# Editing a minibinder against a bacterial ArsR family transcriptional regulator

Target, an ArsR family transcriptional regulator: MNPLLEAIFGNRTAAWVLLFLQSYGEGHALRIAKTFGLGLNMTQRQLKRLEEAGVLISRRVGNVRLFSFNERNPTVRNLQPFLEAELSSLPEETQQQYFRQRQRPRQTGKPLVIHG

Starting binder: SREEVARGTRKTVEAIYESLEEGSAEAGAEALKEMFLNQVENAKSKEQLLKNLEALMKFLKGAGLNKAYEAVKELYEVVSQ

Predicted structure:
């Protein structure tokens, strides 16, 4: 079994983490957890596991650790178009609730404010 | 046809589970299945569906999920006719 695949698809929190990072480029554990109403500890665990598997990289910025995709990994580069297709295929209400930054701001001008 | 797409979709779900072995294969298969079904069910056009399937094929081939890759390729051909 490919350990990278198990890290990528091991649970639903991992799936949401990947979708967040595809949509927003980078993120830290608290913001990702609040966006989807997830447990902070589980979100931290998935970010660490994904970094250890080579899917993500991170850097420290002030008091937080920012994660993004490890684009030097060919499997990650192949994963990103698939994740983009998934973001575009999510139900409209899900996109509006969690991923509004993805759409061009031509409607009510709703600002990007991530709660949660 | 819609019947052929439905059959190809079911074959792809089966192939996703068959391509994943040992360990956390069931959890990984569920996540991949859910994403795949969303992309098939919610594609806004034939062209978008073909683009989605092409991205999935590239990922599956690179990841070594060969049975799932072949099933998606077959579905791609059905959709593209």
């Amino acid at each position: 079994m490919n350990p990278l695949l198990e890290a990528i698809f091991g649970n639903r929190t991992a799936a949401w983490v990947l979708l967040f990072l595809q949509s927003y480029g980078e993120g830290h554990a608290l913001r990702i957890a609040k966006t989807f109403g997830l447990g902070l500890n589980m979100t931290q665990r998935q970010l660490k596991r994904l970094e250890e598997a080579g899917v993500l990289i991170s850097r420290r910025v002030g008091n937080v650790r920012l994660f993004s995709f490890n684009e030097r990994n060919p499997t990650v580069r192949n994963l990103q178009p698939f994740l983009e297709a998934e973001l575009s295929s999510l139900p409209e209400e899900t996109q509006q609730q969690y991923f509004r930054q993805r759409q061009r701001p031509r409607q009510t001008g709703k600002p990007l404010v991530i709660h949660g | 046809s819609r019947e052929e797409v439905a059959r190809g979709t079911r074959k792809t779900v089966e192939a996703i589970y068959e391509s994943l072995e040992e360990g956390s294969a069931e959890a990984g298969a569920e996540a991949l299945k859910e994403m795949f079904l969303n992309q098939v069910e919610n594609a806004k056009s034939k062209e978008q569906l073909l683009k989605n399937l092409e991205a999935l094929m590239k990922f599956l081939k690179g990841a070594g999920l060969n049975k799932a890759y072949e099933a998606v390729k077959e579905l791609y051909e059905v959709v593209s006719q």

All structures and outcomes here were computed, and none was confirmed by experiment.

## Trial 1: Ala27 to Ser, Ala31 to Tyr, Ala63 to His

This variant ranked far lower than its parent, the starting binder. The binder's Ala31, in helix 2, had rested against target Phe9, and Ala63, in helix 3, against target Leu5. Rings may have fitted these sites poorly, but the variant could not be placed reliably.

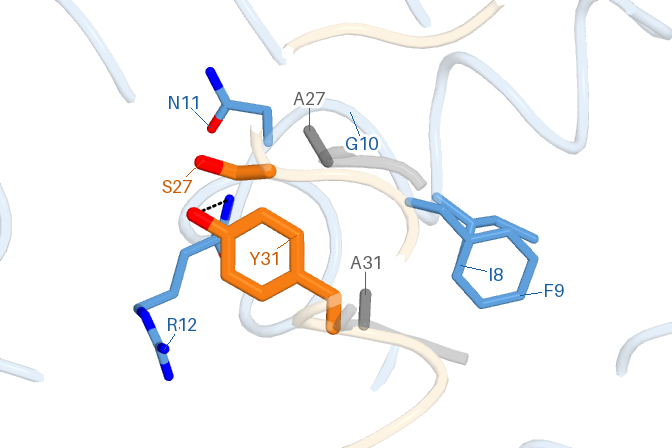
Ala31 to Tyr and Ala27 to Ser near target Phe9 and Arg12, with old side chains gray, new ones orange and target residues blue. In every panel, a dashed line is a polar contact in that particular model; the description keeps to bonds found in a majority of the models.

## Trial 2: Leu32 to Phe, Gln39 to Asp, Phe59 to Tyr

Together these edits were predicted to be strongly deleterious. In the parent, Leu32 and Phe59 both met target Phe9, while Gln39, in helix 2, hydrogen-bonded to target Glu86. Aspartate could repel that glutamate, though no dependable complex emerged to show it.

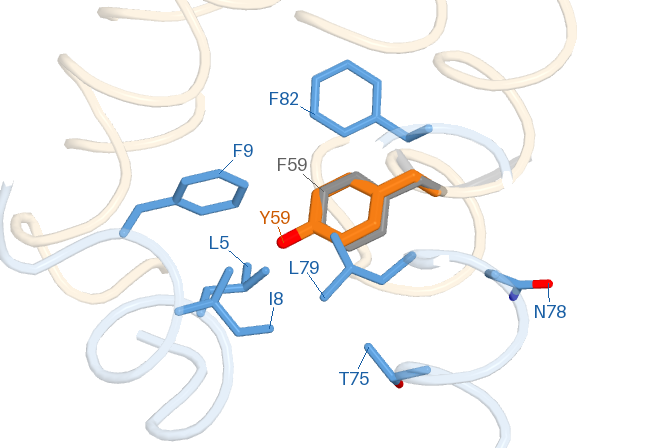
Phe59 to Tyr, overlaid on the parent's pose, near target Phe9, Asn78 and Leu79.

## Trial 3: Gln39 to Met, Leu65 to Glu

The pair ranked lower, and its binding geometry was uncertain. Methionine could not supply glutamine's hydrogen bonds, and glutamate put a charge on a binder loop that had touched the nonpolar target Leu5. Either might have contributed.

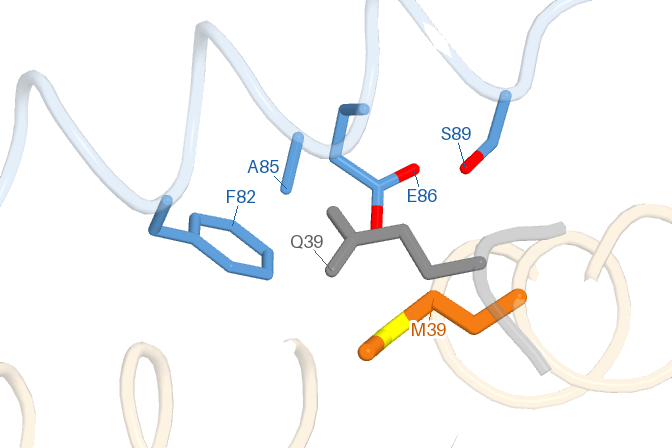
Gln39 to Met beside target Phe82 and Glu86.

## Trial 4: Glu34 to Gln, Asn52 to His

By the model, this variant was less likely to bind. His52, in helix 3, kept the contact with target Ala85, but uncharged Gln34, in helix 2, lost the salt bridge to target Arg12. The missing charge pair seemed the likelier cause.

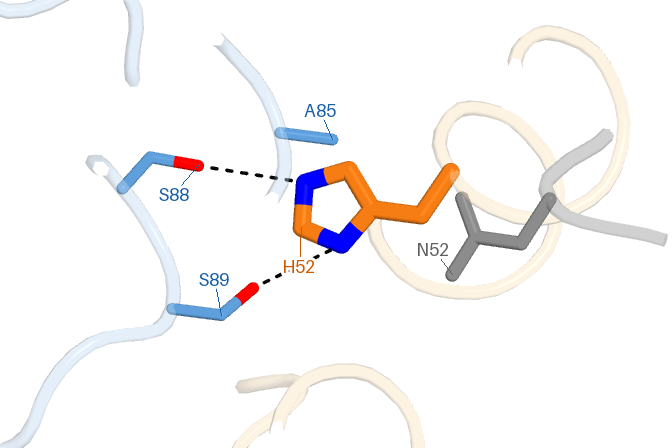
Asn52 to His near target Ala85, Ser88 and Ser89.

## Trial 5: Glu21 to Arg, Gln39 to Tyr, Asn52 to Ser

These edits ranked much lower. Glu21, in helix 1, had only grazed target Met1, whereas Gln39 and Asn52 had both lain against target Ala85. Disturbing that patch may have mattered more, but the structure was too uncertain to tell.

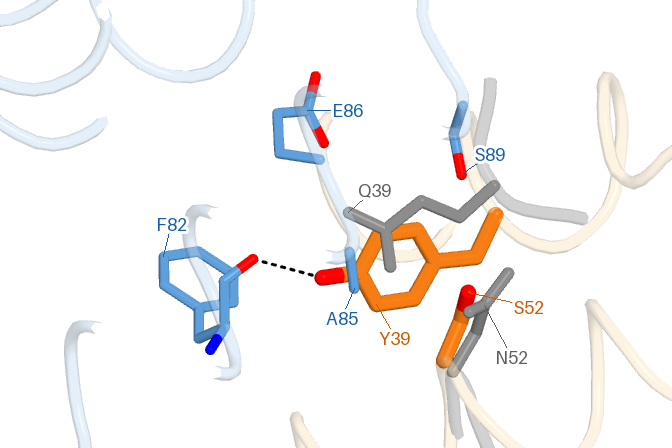
Gln39 to Tyr and Asn52 to Ser near target Phe82, Ala85 and Glu86.

## Trial 6: Ser24 to Gly, Ala31 to Ile

The combination was predicted to be strongly beneficial and became the parent. Where Ala31 had reached only target Phe9, Ile31 also lay against Asn11 and Arg12, suggesting that its branched side chain covered the surface better. Gly24 made little contact, though it may have eased the turn of its loop. Elsewhere, binder Met35 lost contact with target Ala15 and Leu83, and Gln39 lost its hydrogen bond to the backbone of target Phe82.

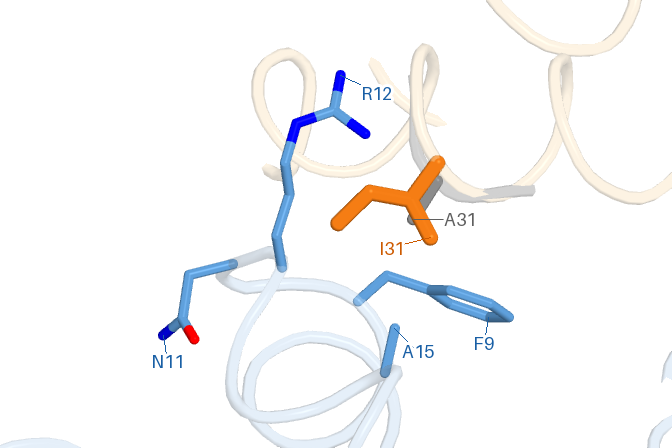
Ala31 to Ile beside target Phe9, Asn11 and Arg12.

## Trial 7: Ala25 to Leu, Ala27 to Asp, Lys58 to Asn

The variant ranked higher, and all three edits were carried forward. In the binder's loop, Leu25 extended alanine's contact with target Met1 to Leu5 and Glu6, while Asp27 and Asn58 stayed peripheral. Added nonpolar burial was a plausible explanation. Binder Phe59 also gained target Phe82, although Ile31 slipped off target Phe9.

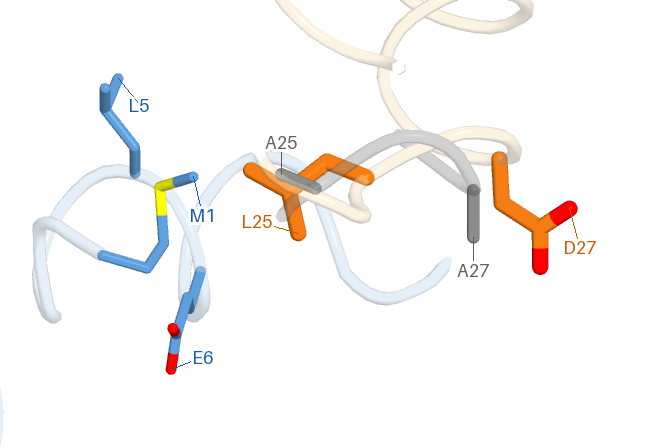
Ala25 to Leu and Ala27 to Asp with target Met1, Leu5 and Glu6.

## Trial 8: Ile31 to Tyr, Glu34 to His, Gln39 to Asp

The model judged this variant far less likely to bind and found no convincing placement for it. Both Ile31 and Glu34 had engaged target Arg12, so that site probably lost shape and charge complementarity together. Asp39 again risked repelling target Glu86.

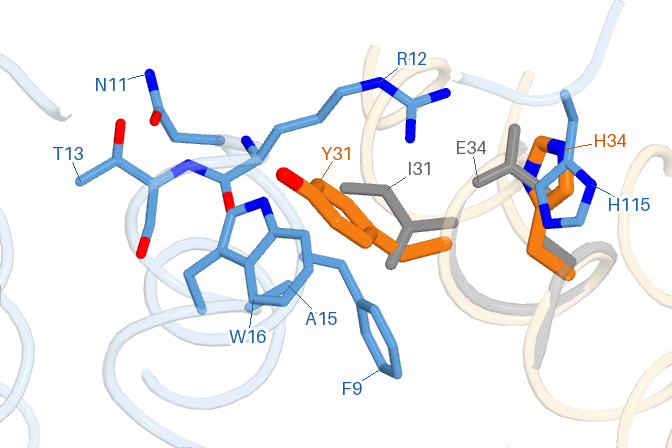
Ile31 to Tyr and Glu34 to His, overlaid on the parent's pose, near target Asn11 and Arg12.

## Trial 9: Leu25 to Gln, Glu30 to Val, Gln39 to Arg, Asn58 to Glu

This set ranked far below the parent. Glu30 and Asn58 had been marginal, but Leu25 had covered target Met1 and Leu5, and Gln39 had hydrogen-bonded to target Glu86. Replacing the latter pair perhaps cost most, though the new contacts could not be established.

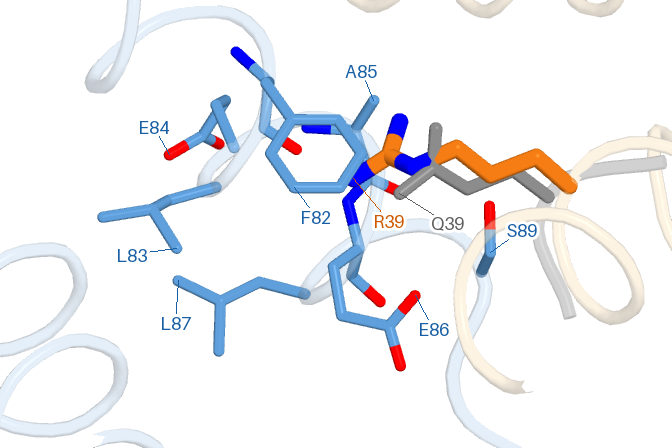
Gln39 to Arg, overlaid on the parent's pose, near target Phe82 and Glu86.

## Trial 10: Gln39 to Phe, Glu41 to Arg, Asn42 to Gly

The predicted effect of these helix 2 edits was deleterious. Phe39 kept contact with target Phe82, Ala85 and Glu86, but without a hydrogen bond. Gly42 gave up asparagine's hydrogen bond to the backbone of target Ser89, and position 41 stayed out of the interface. These polar losses may have outweighed a new bond from binder Asn52 to Ser89.

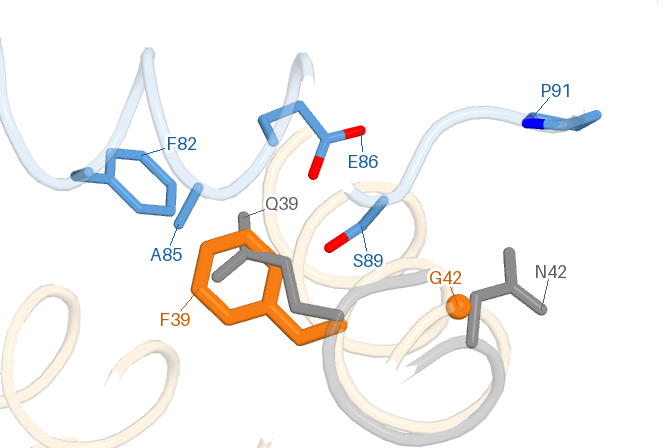
Gln39 to Phe and Asn42 to Gly near target Phe82, Glu86 and Ser89.

## Trial 11: Gly23 to Ala, Gln39 to Phe, Asn52 to Ser, Ala63 to Val

This variant was more likely to bind, by the model, and became the parent. Ala23 and Val63 turned glancing contacts into packing against target Met1 and Leu5, respectively. Phe39 spanned target Phe82, Ala85, Glu86 and Ser89, while the smaller Ser52 drew back from Ala85, perhaps leaving room for the ring. Unlike in trial 10, binder Asn42 and its hydrogen bond remained. Broader nonpolar contact may have helped, but no single edit could be credited.

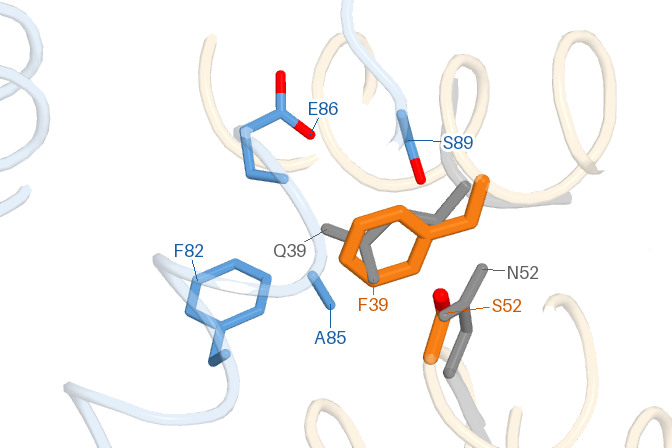
Gln39 to Phe and Asn52 to Ser near target Phe82, Ala85 and Ser89.

## Trial 12: Gly28 to Ser, Phe39 to Gln, Val63 to Ala

The edits were predicted to be neutral overall, so the parent was retained. Ser28, in helix 2, still hydrogen-bonded to the backbone of target Phe9 and added packing there. Gln39 regained its bond to target Glu86, while Ala63 largely withdrew from target Leu5. Gains and losses may have cancelled.

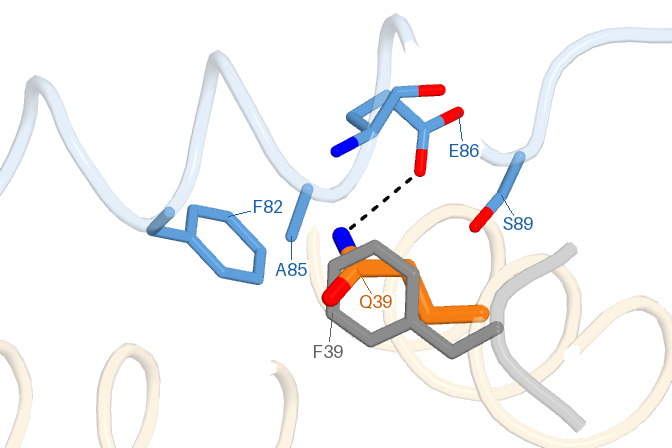
Phe39 to Gln beside target Phe82 and Glu86.

## Trial 13: Glu30 to Ser, Ile31 to Tyr, Met35 to Asn, Asn58 to Gln

The result ranked far lower and yielded no trustworthy complex. Met35 had lain against target Phe82 and Glu86, a surface that short, polar asparagine would probably cover poorly. Tyr31 again accompanied a steep drop, hinting that its ring was too bulky beside target Phe9 and Arg12.

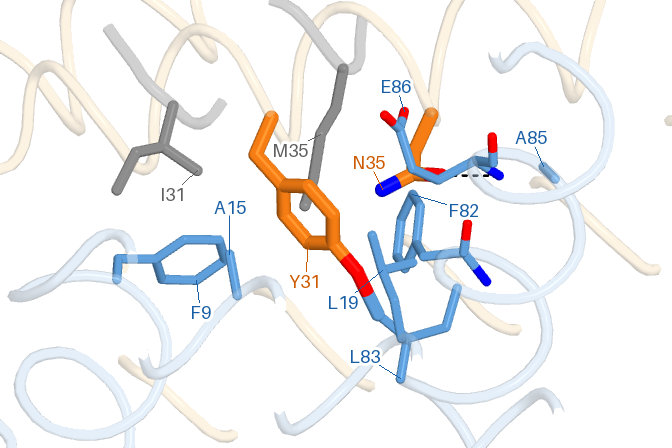
Ile31 to Tyr and Met35 to Asn near target Phe9, Phe82 and Glu86.

## Trial 14: Ala23 to Tyr, Glu30 to Arg, Ala55 to Gly

A strongly deleterious effect was predicted. Tyr23 reached target Leu5 as well as Met1, but Arg30 brought a positive charge close to target Arg12, and Gly55 lost alanine's contact with target Pro81. Repulsion and lost packing were both plausible causes, and glycine may also have destabilized helix 3.

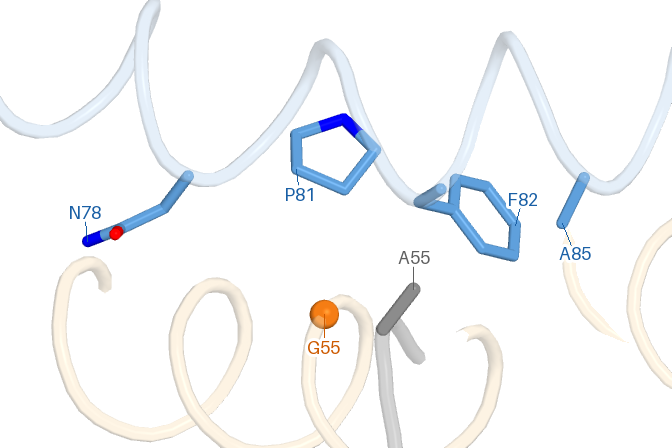
Ala55 to Gly near target Asn78 and Pro81.

## Trial 15: Phe39 to Arg, Asn58 to Trp

This pair ranked much lower than the parent. Arg39 lost phenylalanine's contact with target Ser89, yet formed a salt bridge to Glu86 and a hydrogen bond to the Phe82 backbone. Trp58, like asparagine, only skimmed target Asn78. The contacts did not explain so large a fall.

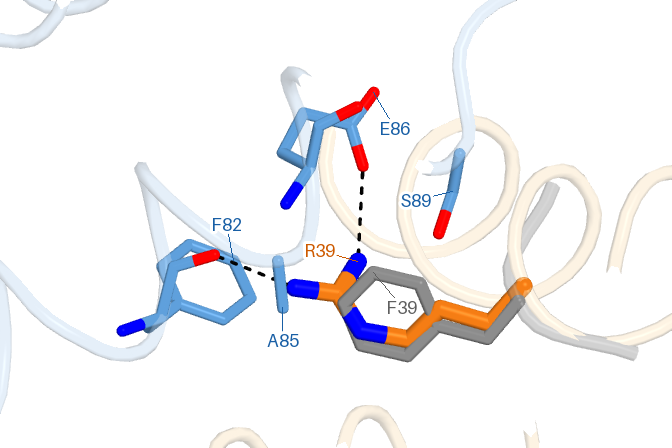
Phe39 to Arg beside target Phe82, Glu86 and Ser89.

## Trial 16: Leu25 to Pro, Phe59 to Arg

Binding became far less likely, by the model, and the arrangement was unresolved. From helix 3, Phe59 had filled a largely nonpolar patch formed by target Ile8, Phe9, Asn78, Leu79 and Phe82. Burying a charge there would probably be costly, and proline may have distorted the loop facing target Met1.

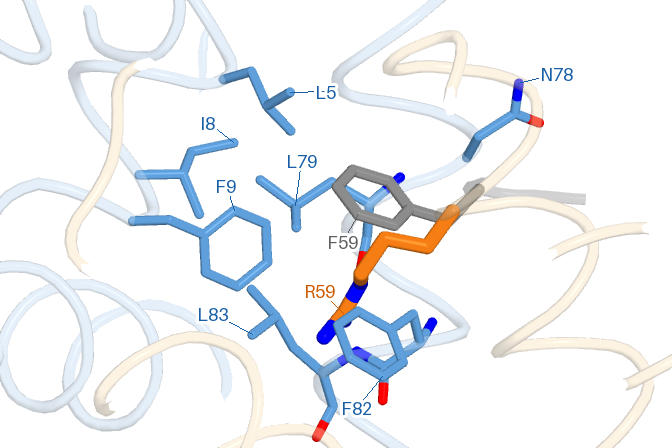
Phe59 to Arg, overlaid on the parent's pose, near target Ile8, Phe9, Leu79 and Phe82.

## Trial 17: Glu30 to Trp, Ser52 to Trp, Ala55 to Val

The variant ranked lower. Trp52 settled against target Ala85, Ser88 and Ser89, Val55 reached target Phe82 as well as Pro81, and Trp30 made no lasting contact. However, binder Glu34 lost its salt bridge to target Arg12, and binder Gln48 its hydrogen bond to target Ser88. The extra packing apparently did not compensate.

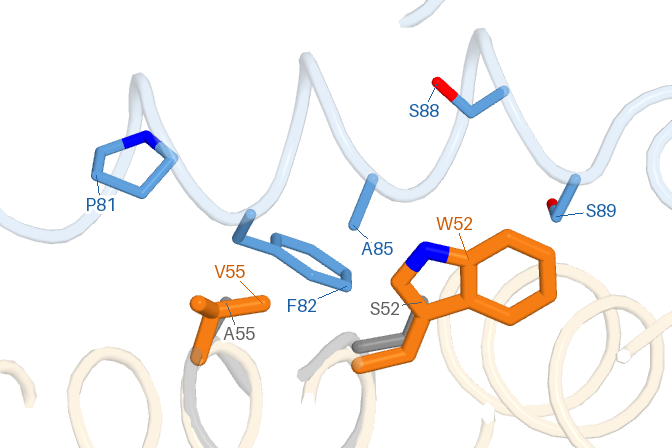
Ala55 to Val and Ser52 to Trp near target Pro81, Ala85 and Ser88.

## Trial 18: Leu20 to Tyr, Ala23 to Phe, Gly28 to Trp, Phe39 to Tyr

These aromatic edits were predicted to be highly deleterious. Gly28 had sat backbone to backbone with target Phe9, probably leaving little space for tryptophan. Without a reliable structure, that clash remained conjecture.

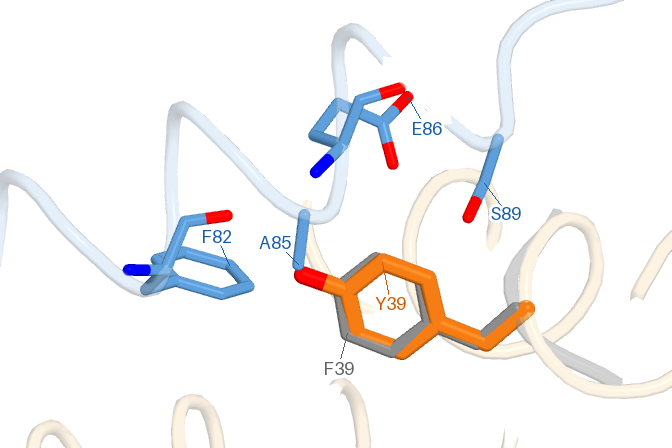
Phe39 to Tyr, overlaid on the parent's pose, near target Phe82 and Glu86.

## Trial 19: Ala23 to Asp, Leu25 to Gln, Gly28 to Asp, Phe59 to Ile

This combination ranked far lower, with no well-defined binding mode. Charged or polar side chains replaced residues that had faced target Met1, Leu5 and Phe9, likely a poor chemical match. Ile59 may also have underfilled the space its ring had occupied.

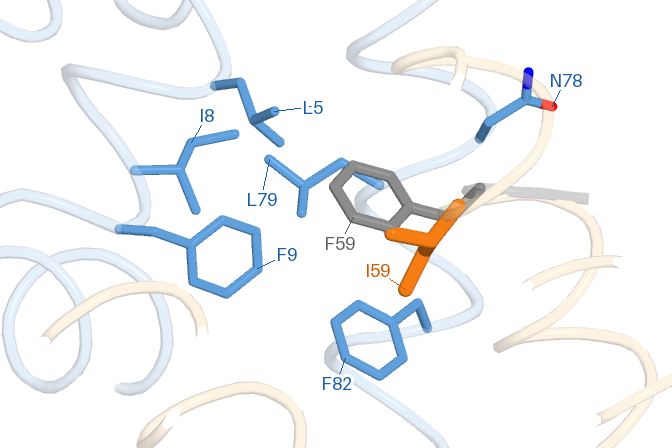
Phe59 to Ile, overlaid on the parent's pose, near target Phe9, Leu79 and Phe82.

## The resulting design and what the predictions favor

The best design was the variant from trial 11, which ranked far higher than the start. It carried Gly23 to Ala, Ser24 to Gly, Ala25 to Leu, Ala27 to Asp, Ala31 to Ile, Gln39 to Phe, Asn52 to Ser, Lys58 to Asn and Ala63 to Val.

Final binder: SREEVARGTRKTVEAIYESLEEAGLEDGAEILKEMFLNFVENAKSKEQLLKSLEALMNFLKGVGLNKAYEAVKELYEVVSQ

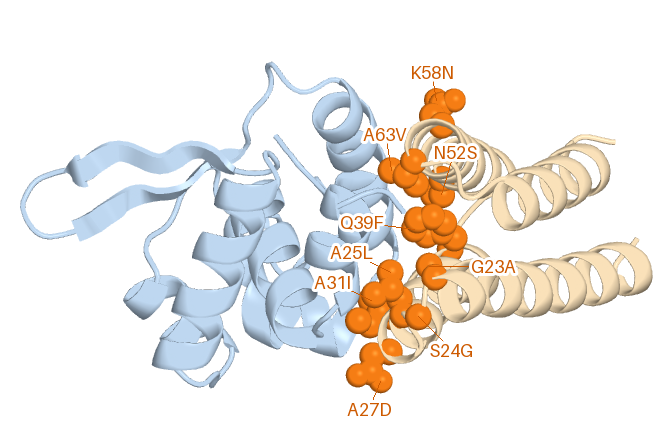
The final complex, with the target pale blue, the binder pale orange and side chains that differ from the start as orange spheres.

Because edits always came in groups, preferences at single positions are inferences. Around target Met1, Leu5, Phe9 and Phe82, the predictions favor nonpolar binder side chains: Ala23, Leu25, Ile31, Leu32, Met35, Leu56, Val63, Leu65 and the ring of Phe59. They favor a small residue at 28, against the target backbone, and alanine at 55, against target Pro81. Position 39 accommodates phenylalanine or glutamine, depending on the accompanying edits.

The predictions also favor keeping the binder's polar links: Glu34 to target Arg12, Asn38 to Glu86, Asn42 to Ser89, Lys44 to Glu92 and Gln48 to Ser88. They disfavor tyrosine at 31, aspartate, arginine or tyrosine at 39, positive charge beside target Arg12, and charged side chains against the target's nonpolar surface.